Substitutions in a nanobody directed at a histidine kinase domain

The target was a protein from Candidatus Marinimicrobia that contains a signal transduction histidine kinase dimerisation/phosphoacceptor domain. The site comprised two helical stretches, Asn33 to Glu47 and Leu54 to Lys68, and the loop residues Asn48 and Asp51 between them. It presented hydrophobic side chains, including Phe36, Leu44 and Leu54, alongside many acidic ones.

Target sequence: MNNSSKSEENSISAEEHVSFVKLAQKVSHDLNNILFPILTGSELILENQSDKELIRECASDINEAVEKAIKILNDFIAKTQSITTKRNL

The starting binder was a 116-residue nanobody (VHH): QVQLQESGGGLVQAGGSLRLSCVASGRIPSSNRMVWFRQAPGKERKFVAAIIGSSGYYAESVKGRFTISRDNAKNTVHLQMNSLKPEDTAVYYCHSWDRTTQDVYWGKGTQVTVSS

Folding the sequences together gives this model.
Amino acid sequence: MNNSSKSEENSISAEEHVSFVKLAQKVSHDLNNILFPILTGSELILENQSDKELIRECASDINEAVEKAIKILNDFIAKTQSITTKRNL
Amino acid sequence: QVQLQESGGGLVQAGGSLRLSCVASGRIPSSNRMVWFRQAPGKERKFVAAIIGSSGYYAESVKGRFTISRDNAKNTVHLQMNSLKPEDTAVYYCHSWDRTTQDVYWGKGTQVTVSS
């Protein structure tokens, strides 16, 4: 199996490497920020199962946070795919 | 941007009490929730208590022992911790998030150590 030509085609410049690391750091930070409101909302629901208005608020908050997390991930995937496509063209 | 600063941690014997404070700098929208988390060595951060309006909500492990309260004039949230147990030993973090923008803020944490 000869993978050396694929390896060279997939190598990235130092400038591209720094850019990817910054993107990954931002995505990680943004996801961590979204995950703790989800955790808080789920804990509130679990500990207060008779408070229907609180449960509705928390479920709404969780849903909105999950939608934002999905968008963050999809944007990340698109940006990384753009980098890969440039190299393969 | 909101900055959070915890204080009031320390070393206390089992059965004792501590009062933690979290002072917010900058504007805190009314839509923000104020939450305490704690992290024992080698463990994940775990929910302790939240305040919404004037109502406190608690993890089962602290119900009846801890009381969360708010002083809006001073932009401060308190956690009164009574009947402390060695298993309450952790770094306690003040946490806030804006329900509208979903911006999240953390304090640096304050150490609570409960000796037996």
């Amino acid at each position: 199996m000869n993978n050396s030509s694929k390896s060279e085609e997939n190598s990235i410049s130092a400038e591209e490497h720094v850019s990817f690391v910054k993107l990954a750091q931002k995505v990680s930070h943004d996801l961590n920020n979204i995950l703790f409101p989800i955790l808080t909302g789920s804990e509130l629901i679990l500990e207060n199962q008779s408070d229907k208005e609180l449960i509705r608020e928390c479920a709404s908050d969780i849903n909105e946070a999950v939608e934002k997390a999905i968008k963050i991930l999809n944007d990340f995937i698109a940006k990384t795919q753009s980098i890969t496509t440039k190299r393969n063209l | 941007q909101v900055q959070l600063q915890e204080s009031g941690g320390g070393l206390v014997q089992a059965g004792g009490s501590l009062r933690l404070s979290c002072v917010a700098s900058g504007r805190i929208p009314s839509s923000n929730r104020m939450v305490w988390f704690r992290q024992a060595p080698g463990k994940e951060r775990k929910f302790v208590a939240a305040i919404i309006g004037s109502s406190g909500y608690y993890a089962e492990s602290v119900k009846g022992r801890f009381t969360i309260s708010r002083d809006n004039a001073k932009n401060t949230v308190h956690l009164q911790m009574n009947s402390l147990k060695p298993e309450d030993t952790a770094v306690y973090y003040c946490h806030s998030w804006d329900r509208t923008t979903q911006d999240v803020y953390w304090g640096k944490g304050t150490q609570v150590t409960v000796s037996s």

Residues were numbered sequentially along each chain, without an antibody numbering scheme. All structures and effects on binding described here came from computation, not experiment.

In round 1, the binder carrying Y57S was predicted to attach more firmly than the starting design. In CDR2, Tyr57 had rested against target Leu44, Asn48 and Leu54. Serine instead packed against Glu43, Leu44 and Glu47, hydrogen bonding to the Glu43 backbone and to Glu47. Binder Ala50 and Ile52 gained hydrophobic contacts, and binder Arg33 exchanged its salt bridge to Glu57 for a hydrogen bond to the Pro37 backbone. An unfavorable approach of binder Glu60 to target Glu47 also disappeared. The small hydroxyl side chain probably let the loop settle closer to the helix, and this design became the running best.

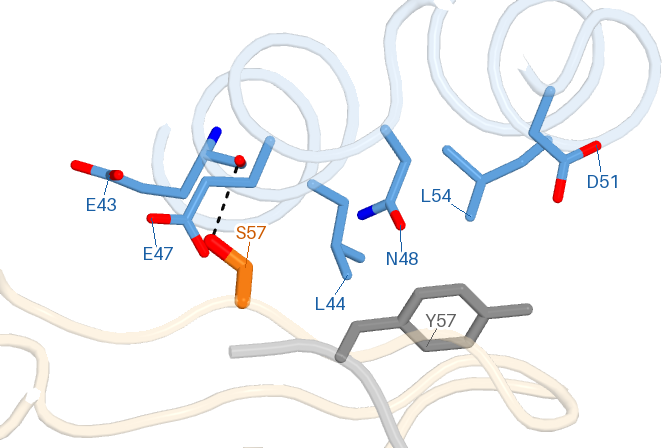
Y57S with target Glu43, Leu44, Glu47, Asn48, Asp51 and Leu54, showing the old side chain in gray, the new one in orange and target residues in blue. Here and below, any dashes link polar atoms that lie close in one sampled model; the text counts only contacts that most of the models share.

In round 2, G56L was computed to reduce affinity. The backbone of Gly56 in CDR2 had hydrogen bonded to target Asn48, whereas leucine made no persistent contact with the target. Binder Arg33 also returned from the Pro37 backbone to Glu57, suggesting a shift in the pose. Glycine was retained.

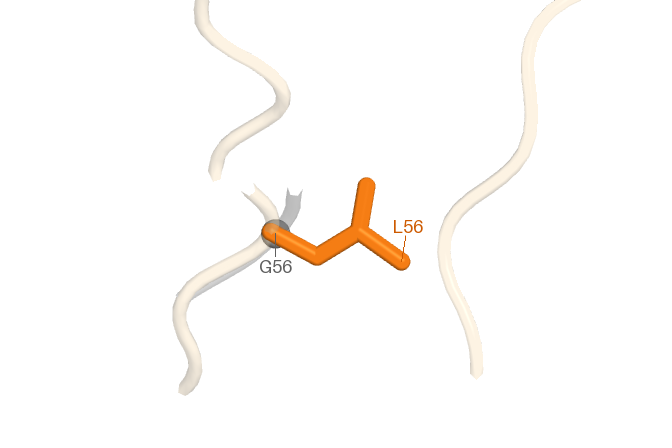
G56L, with the old binder laid onto the new pose and no target residue near enough to be drawn.

For the S57F variant in round 3, predicted affinity fell relative to the running best. Phenylalanine could not form the hydrogen bonds of serine to target Glu43 and Glu47, and it lay against Leu44, Asn48 and Leu54 as the original tyrosine had. The surrounding contacts reverted too, including the close approach of binder Glu60 to target Glu47. An aromatic ring here appeared to impose the earlier arrangement, and Ser57 was kept.

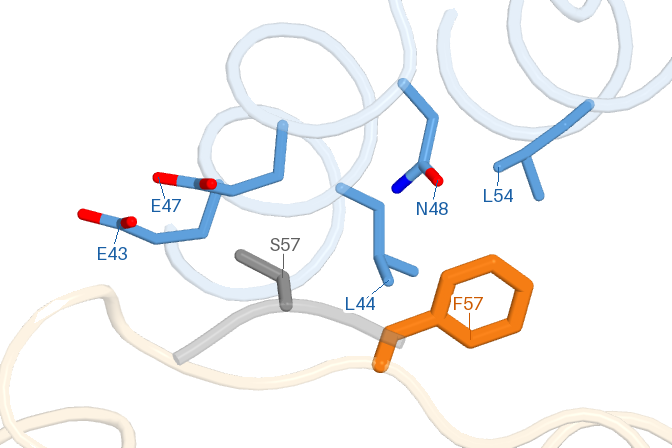
S57F with target Glu43, Leu44, Glu47, Asn48 and Leu54.

In round 4, I52Y was expected to outperform the running best on binding. Ile52 in CDR2 had packed against target Leu44, Leu54 and Glu57. Tyrosine kept the Leu54 contact and added a hydrogen bond to Glu57, while in CDR3 Gln102 gained one to target Lys68. A ring ending in a hydroxyl plausibly suited this boundary between hydrophobic and acidic surface, despite some lost packing on Leu39 and Leu44. The running best now carried Y57S+I52Y.

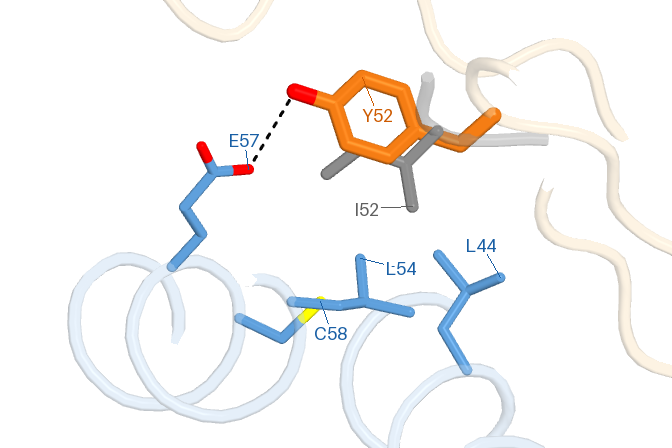
I52Y with target Leu44, Leu54, Glu57 and Cys58.

With R33K+G56L in round 5, the binder was predicted to attach less firmly. Arg33 in CDR1 had combined a hydrogen bond to the target Pro37 backbone, packing on Leu44 and a salt bridge with Asp61. Lysine formed salt bridges with Glu57 and Asp61 but lost the other two interactions. Leu56 preserved the backbone hydrogen bond to Asn48. The decline could not be assigned to either substitution, and neither was adopted.

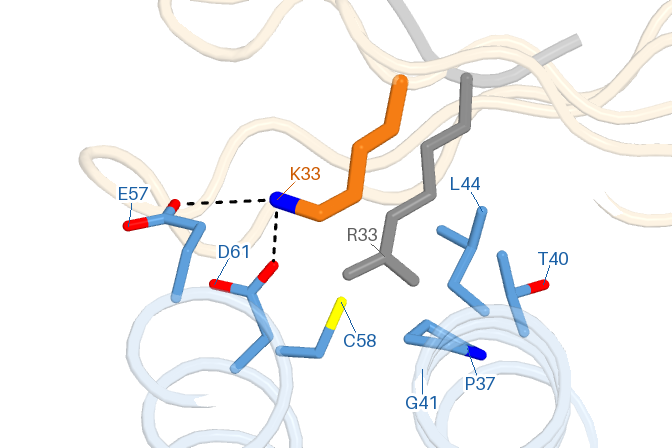
R33K with target Pro37, Thr40, Gly41, Leu44, Glu57, Cys58 and Asp61.

Round 6 applied G56L alone to the Y57S+I52Y design, and it was computed to be strongly affinity-reducing. The backbone hydrogen bond to target Asn48 survived, and a few contacts were gained elsewhere, so the contacts did not explain the loss. Glycine can adopt backbone conformations that are costly for leucine, but any such strain remained conjecture. The substitution was discarded.

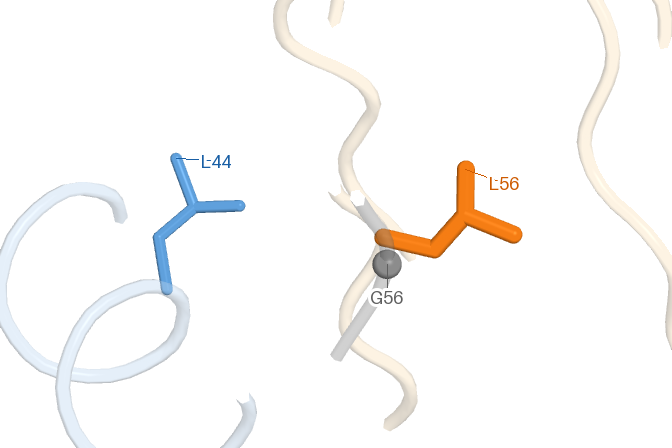
G56L with target Leu44.

For S57W in round 7, predicted affinity fell sharply. The variant could not be placed on the target reliably, so its contacts were unknown. Serine had fitted closely against target Glu43, Leu44 and Glu47, where an indole ring was probably too large. This agreed with the poorer results for tyrosine and phenylalanine, and Ser57 remained.

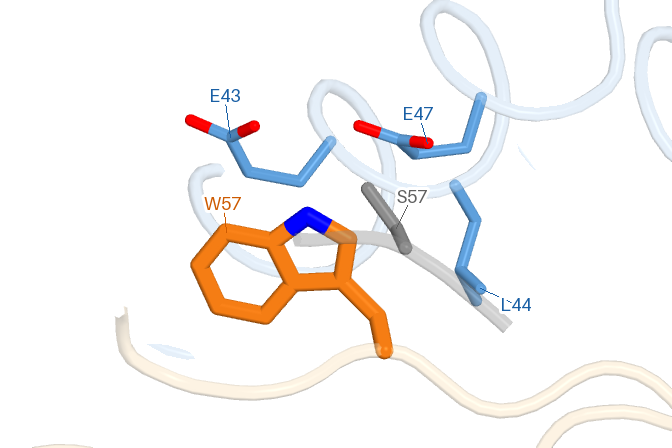
S57W with target Glu43, Leu44 and Glu47.

In round 8, R33G was expected to lose to the running best on binding by a wide margin. Without a side chain, the position no longer reached target Pro37, Leu44 or Asp61. In CDR3, Trp97 also lost its contact with Asp61 and Gln102 its hydrogen bond to Lys68. New packing on Leu39 and Leu44 evidently did not compensate. Arg33, which appeared to anchor the binder to both helical stretches, was retained.

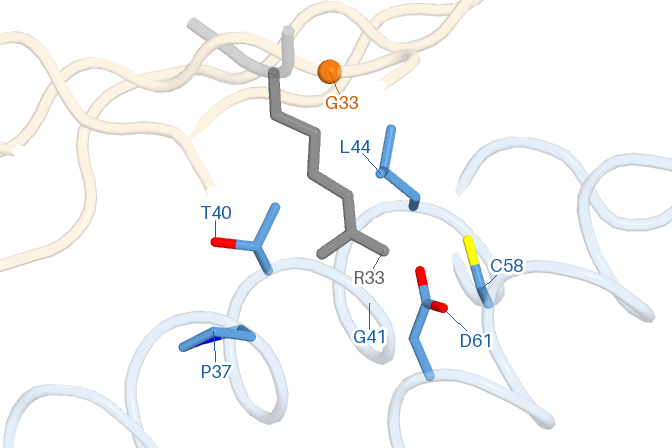
R33G with target Pro37, Thr40, Gly41, Leu44, Cys58 and Asp61.

The binder carrying A50Q in round 9 was predicted to attach far less firmly. Ala50 in CDR2 had only grazed target Thr40 and Leu44, and the glutamine variant yielded no dependable model of the complex. The light contact of alanine may have reflected a confined space that could not accept a longer, polar side chain. The running best was unchanged.

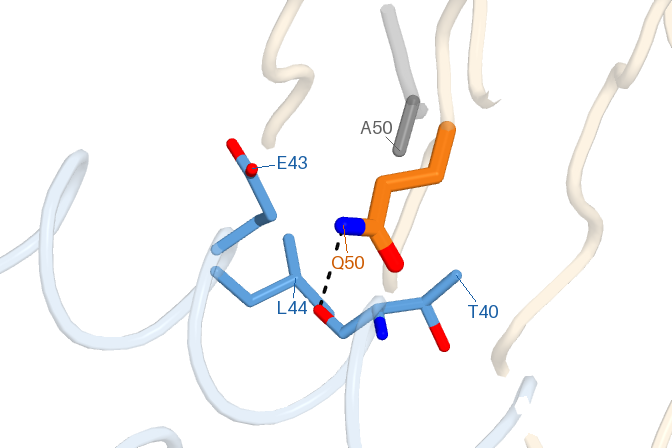
A50Q with target Thr40, Glu43 and Leu44.

In round 10, R33K+S54E was computed to reduce affinity. Lysine maintained the packing on target Leu44 and the salt bridge with Asp61, but again lacked the hydrogen bond to the Pro37 backbone. Binder position 54 in CDR2 made no lasting contact as either serine or glutamate, and the Tyr52 hydrogen bond to target Glu57 was lost. Both the missing guanidinium group and the added negative charge near an acidic site could have contributed. The pair was not carried forward.

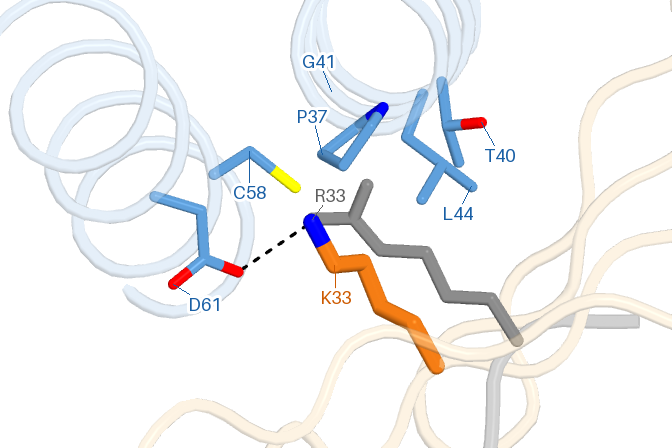
R33K with target Pro37, Thr40, Gly41, Leu44, Cys58 and Asp61.

For S55Q in round 11, predicted affinity declined. Ser55 in CDR2 had only skimmed the region around the target loop, whereas glutamine packed against Asn48 and Leu54 and hydrogen bonded to Asp51. These added contacts did not account for the result, although ordering a long, flexible side chain may have cost more than they returned. Serine was kept.

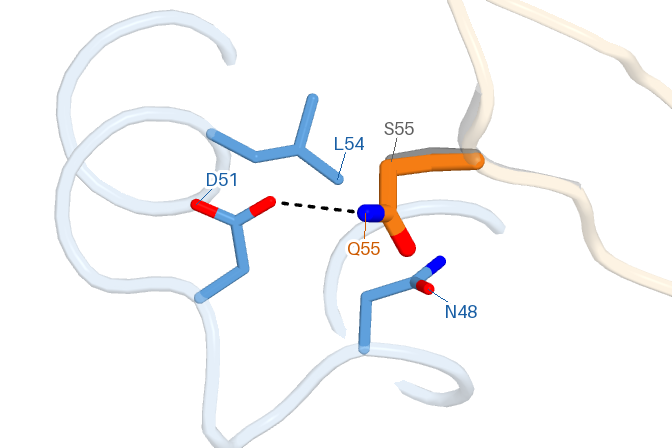
S55Q with target Asn48, Asp51 and Leu54.

In round 12, G50 replaced alanine, and this A50G variant was expected to bind less well than the running best. Removing the methyl group ended the light contact with target Thr40 and Leu44, although binder Arg33 and Phe37 gained contacts with Thr40. The predicted loss was smaller than with glutamine. Together the two variants suggested a space that alanine filled without crowding, and Ala50 stayed.

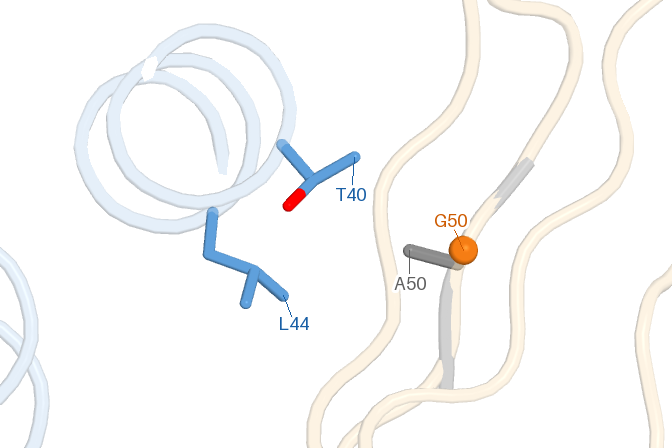
A50G with target Thr40 and Leu44.

With R99S in round 13, the binder was predicted to attach less firmly. Arg99 in CDR3 had packed against target Glu57 and Asp61 and formed a salt bridge with the latter. The short, neutral serine made only marginal contact with Asp61 and Glu64, and the Gln102 hydrogen bond to Lys68 disappeared. New contacts with Thr40 apparently did not offset the missing charge pair, and the substitution was dropped.

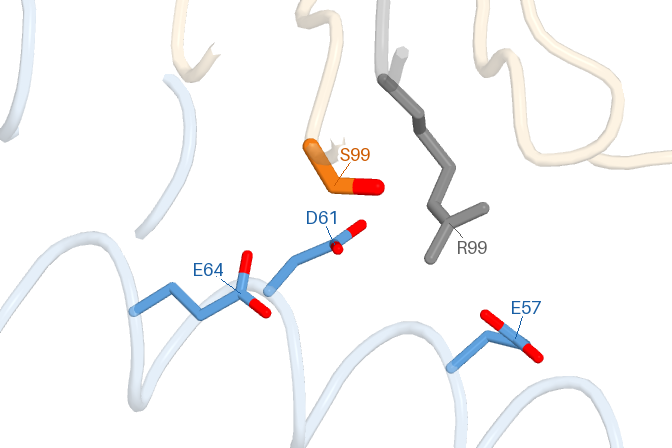
R99S with target Glu57, Asp61 and Glu64.

In round 14, Y58W was computed to be roughly affinity-neutral. Tyr58 in CDR2 had been at the margin of contact with target Glu47, and the larger tryptophan packed against it. Additional aromatic surface on a charged side chain seemed to offer little, and the running best kept tyrosine.

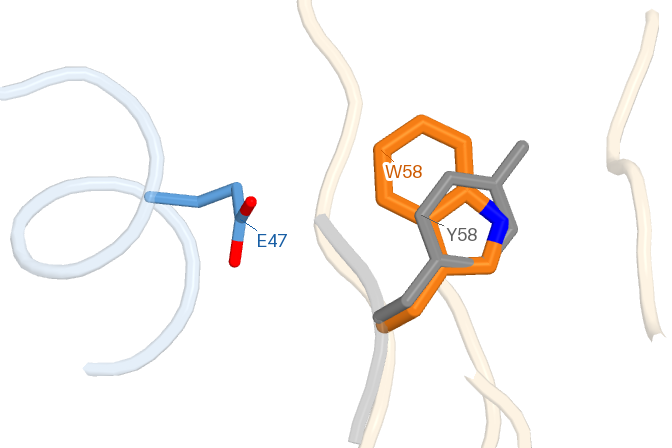
Y58W with target Glu47.

For R99Y in round 15, predicted affinity fell steeply. Like serine, tyrosine gave up the salt bridge and only brushed target Asp61 and Glu64. Binder Arg33 also lost its hydrogen bond to the Pro37 backbone, and Trp97 its packing on Asp61. Both replacements pointed to a need for positive charge, and the rigid ring may additionally have disturbed its neighbors. Arg99 was retained.

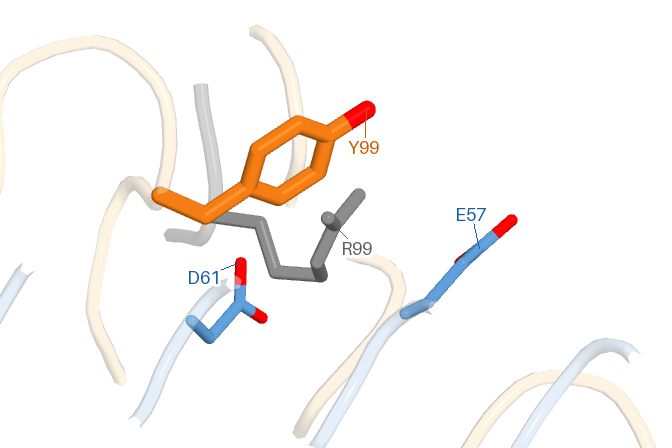
R99Y with target Glu57 and Asp61.

In round 16, P29S+G56L was expected to beat the running best on binding. Position 29 in CDR1 made no sustained target contact as either proline or serine, and Leu56 kept the backbone hydrogen bond to target Asn48, so the contacts offered no explanation. G56L alone had been strongly unfavorable on the same background, which implied that Ser29 mattered in this combination, perhaps by relaxing CDR1. P29S was never tried alone, however, and whether leucine contributed was unresolved. Both substitutions were carried forward.

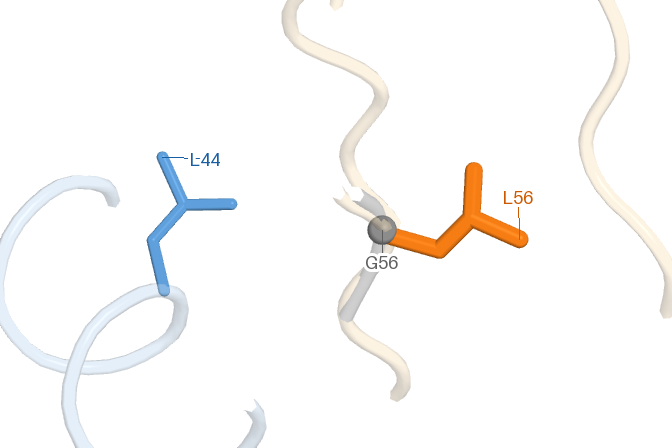
G56L with target Leu44.

The best design overall carried P29S+I52Y+G56L+Y57S. It was predicted to bind far better than the starting nanobody, and its interface was modelled with confidence.

Its sequence was: QVQLQESGGGLVQAGGSLRLSCVASGRISSSNRMVWFRQAPGKERKFVAAIYGSSLSYAESVKGRFTISRDNAKNTVHLQMNSLKPEDTAVYYCHSWDRTTQDVYWGKGTQVTVSS

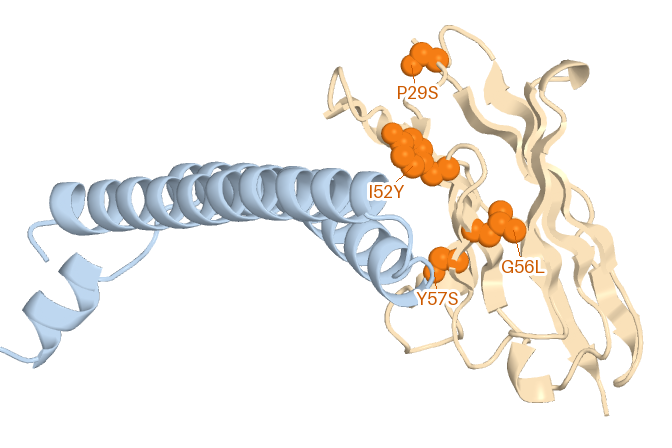
The whole final complex, with the target in pale blue, the binder in pale orange and side chains that differ from the start as orange spheres.

The predictions favored a binder that met the acidic Glu57 and Asp61 of this target with arginines at positions 33 and 99, with Arg33 also reaching the Pro37 backbone and Leu44. In CDR2 they favored a small hydroxyl side chain at 57 against target Glu43 and Glu47, alanine at 50, and tyrosine at 52 to cover Leu54 and hydrogen bond to Glu57. The remaining interface was not varied: binder Phe37, Arg45 and Trp106 packed on target Phe36, while Val35, Phe47, Trp97 and Val104 covered neighboring surface, and Lys63 and Gln102 paired with target Glu47 and Lys68.

The predictions disfavored neutral replacements for either arginine, aromatic rings at 57, glutamine or glycine at 50, and glutamine at 55. Lysine at 33 appeared only in unfavorable pairs, and leucine at 56 was favored only together with serine at 29. Added contacts alone, as at positions 55 and 58, did not improve predicted binding.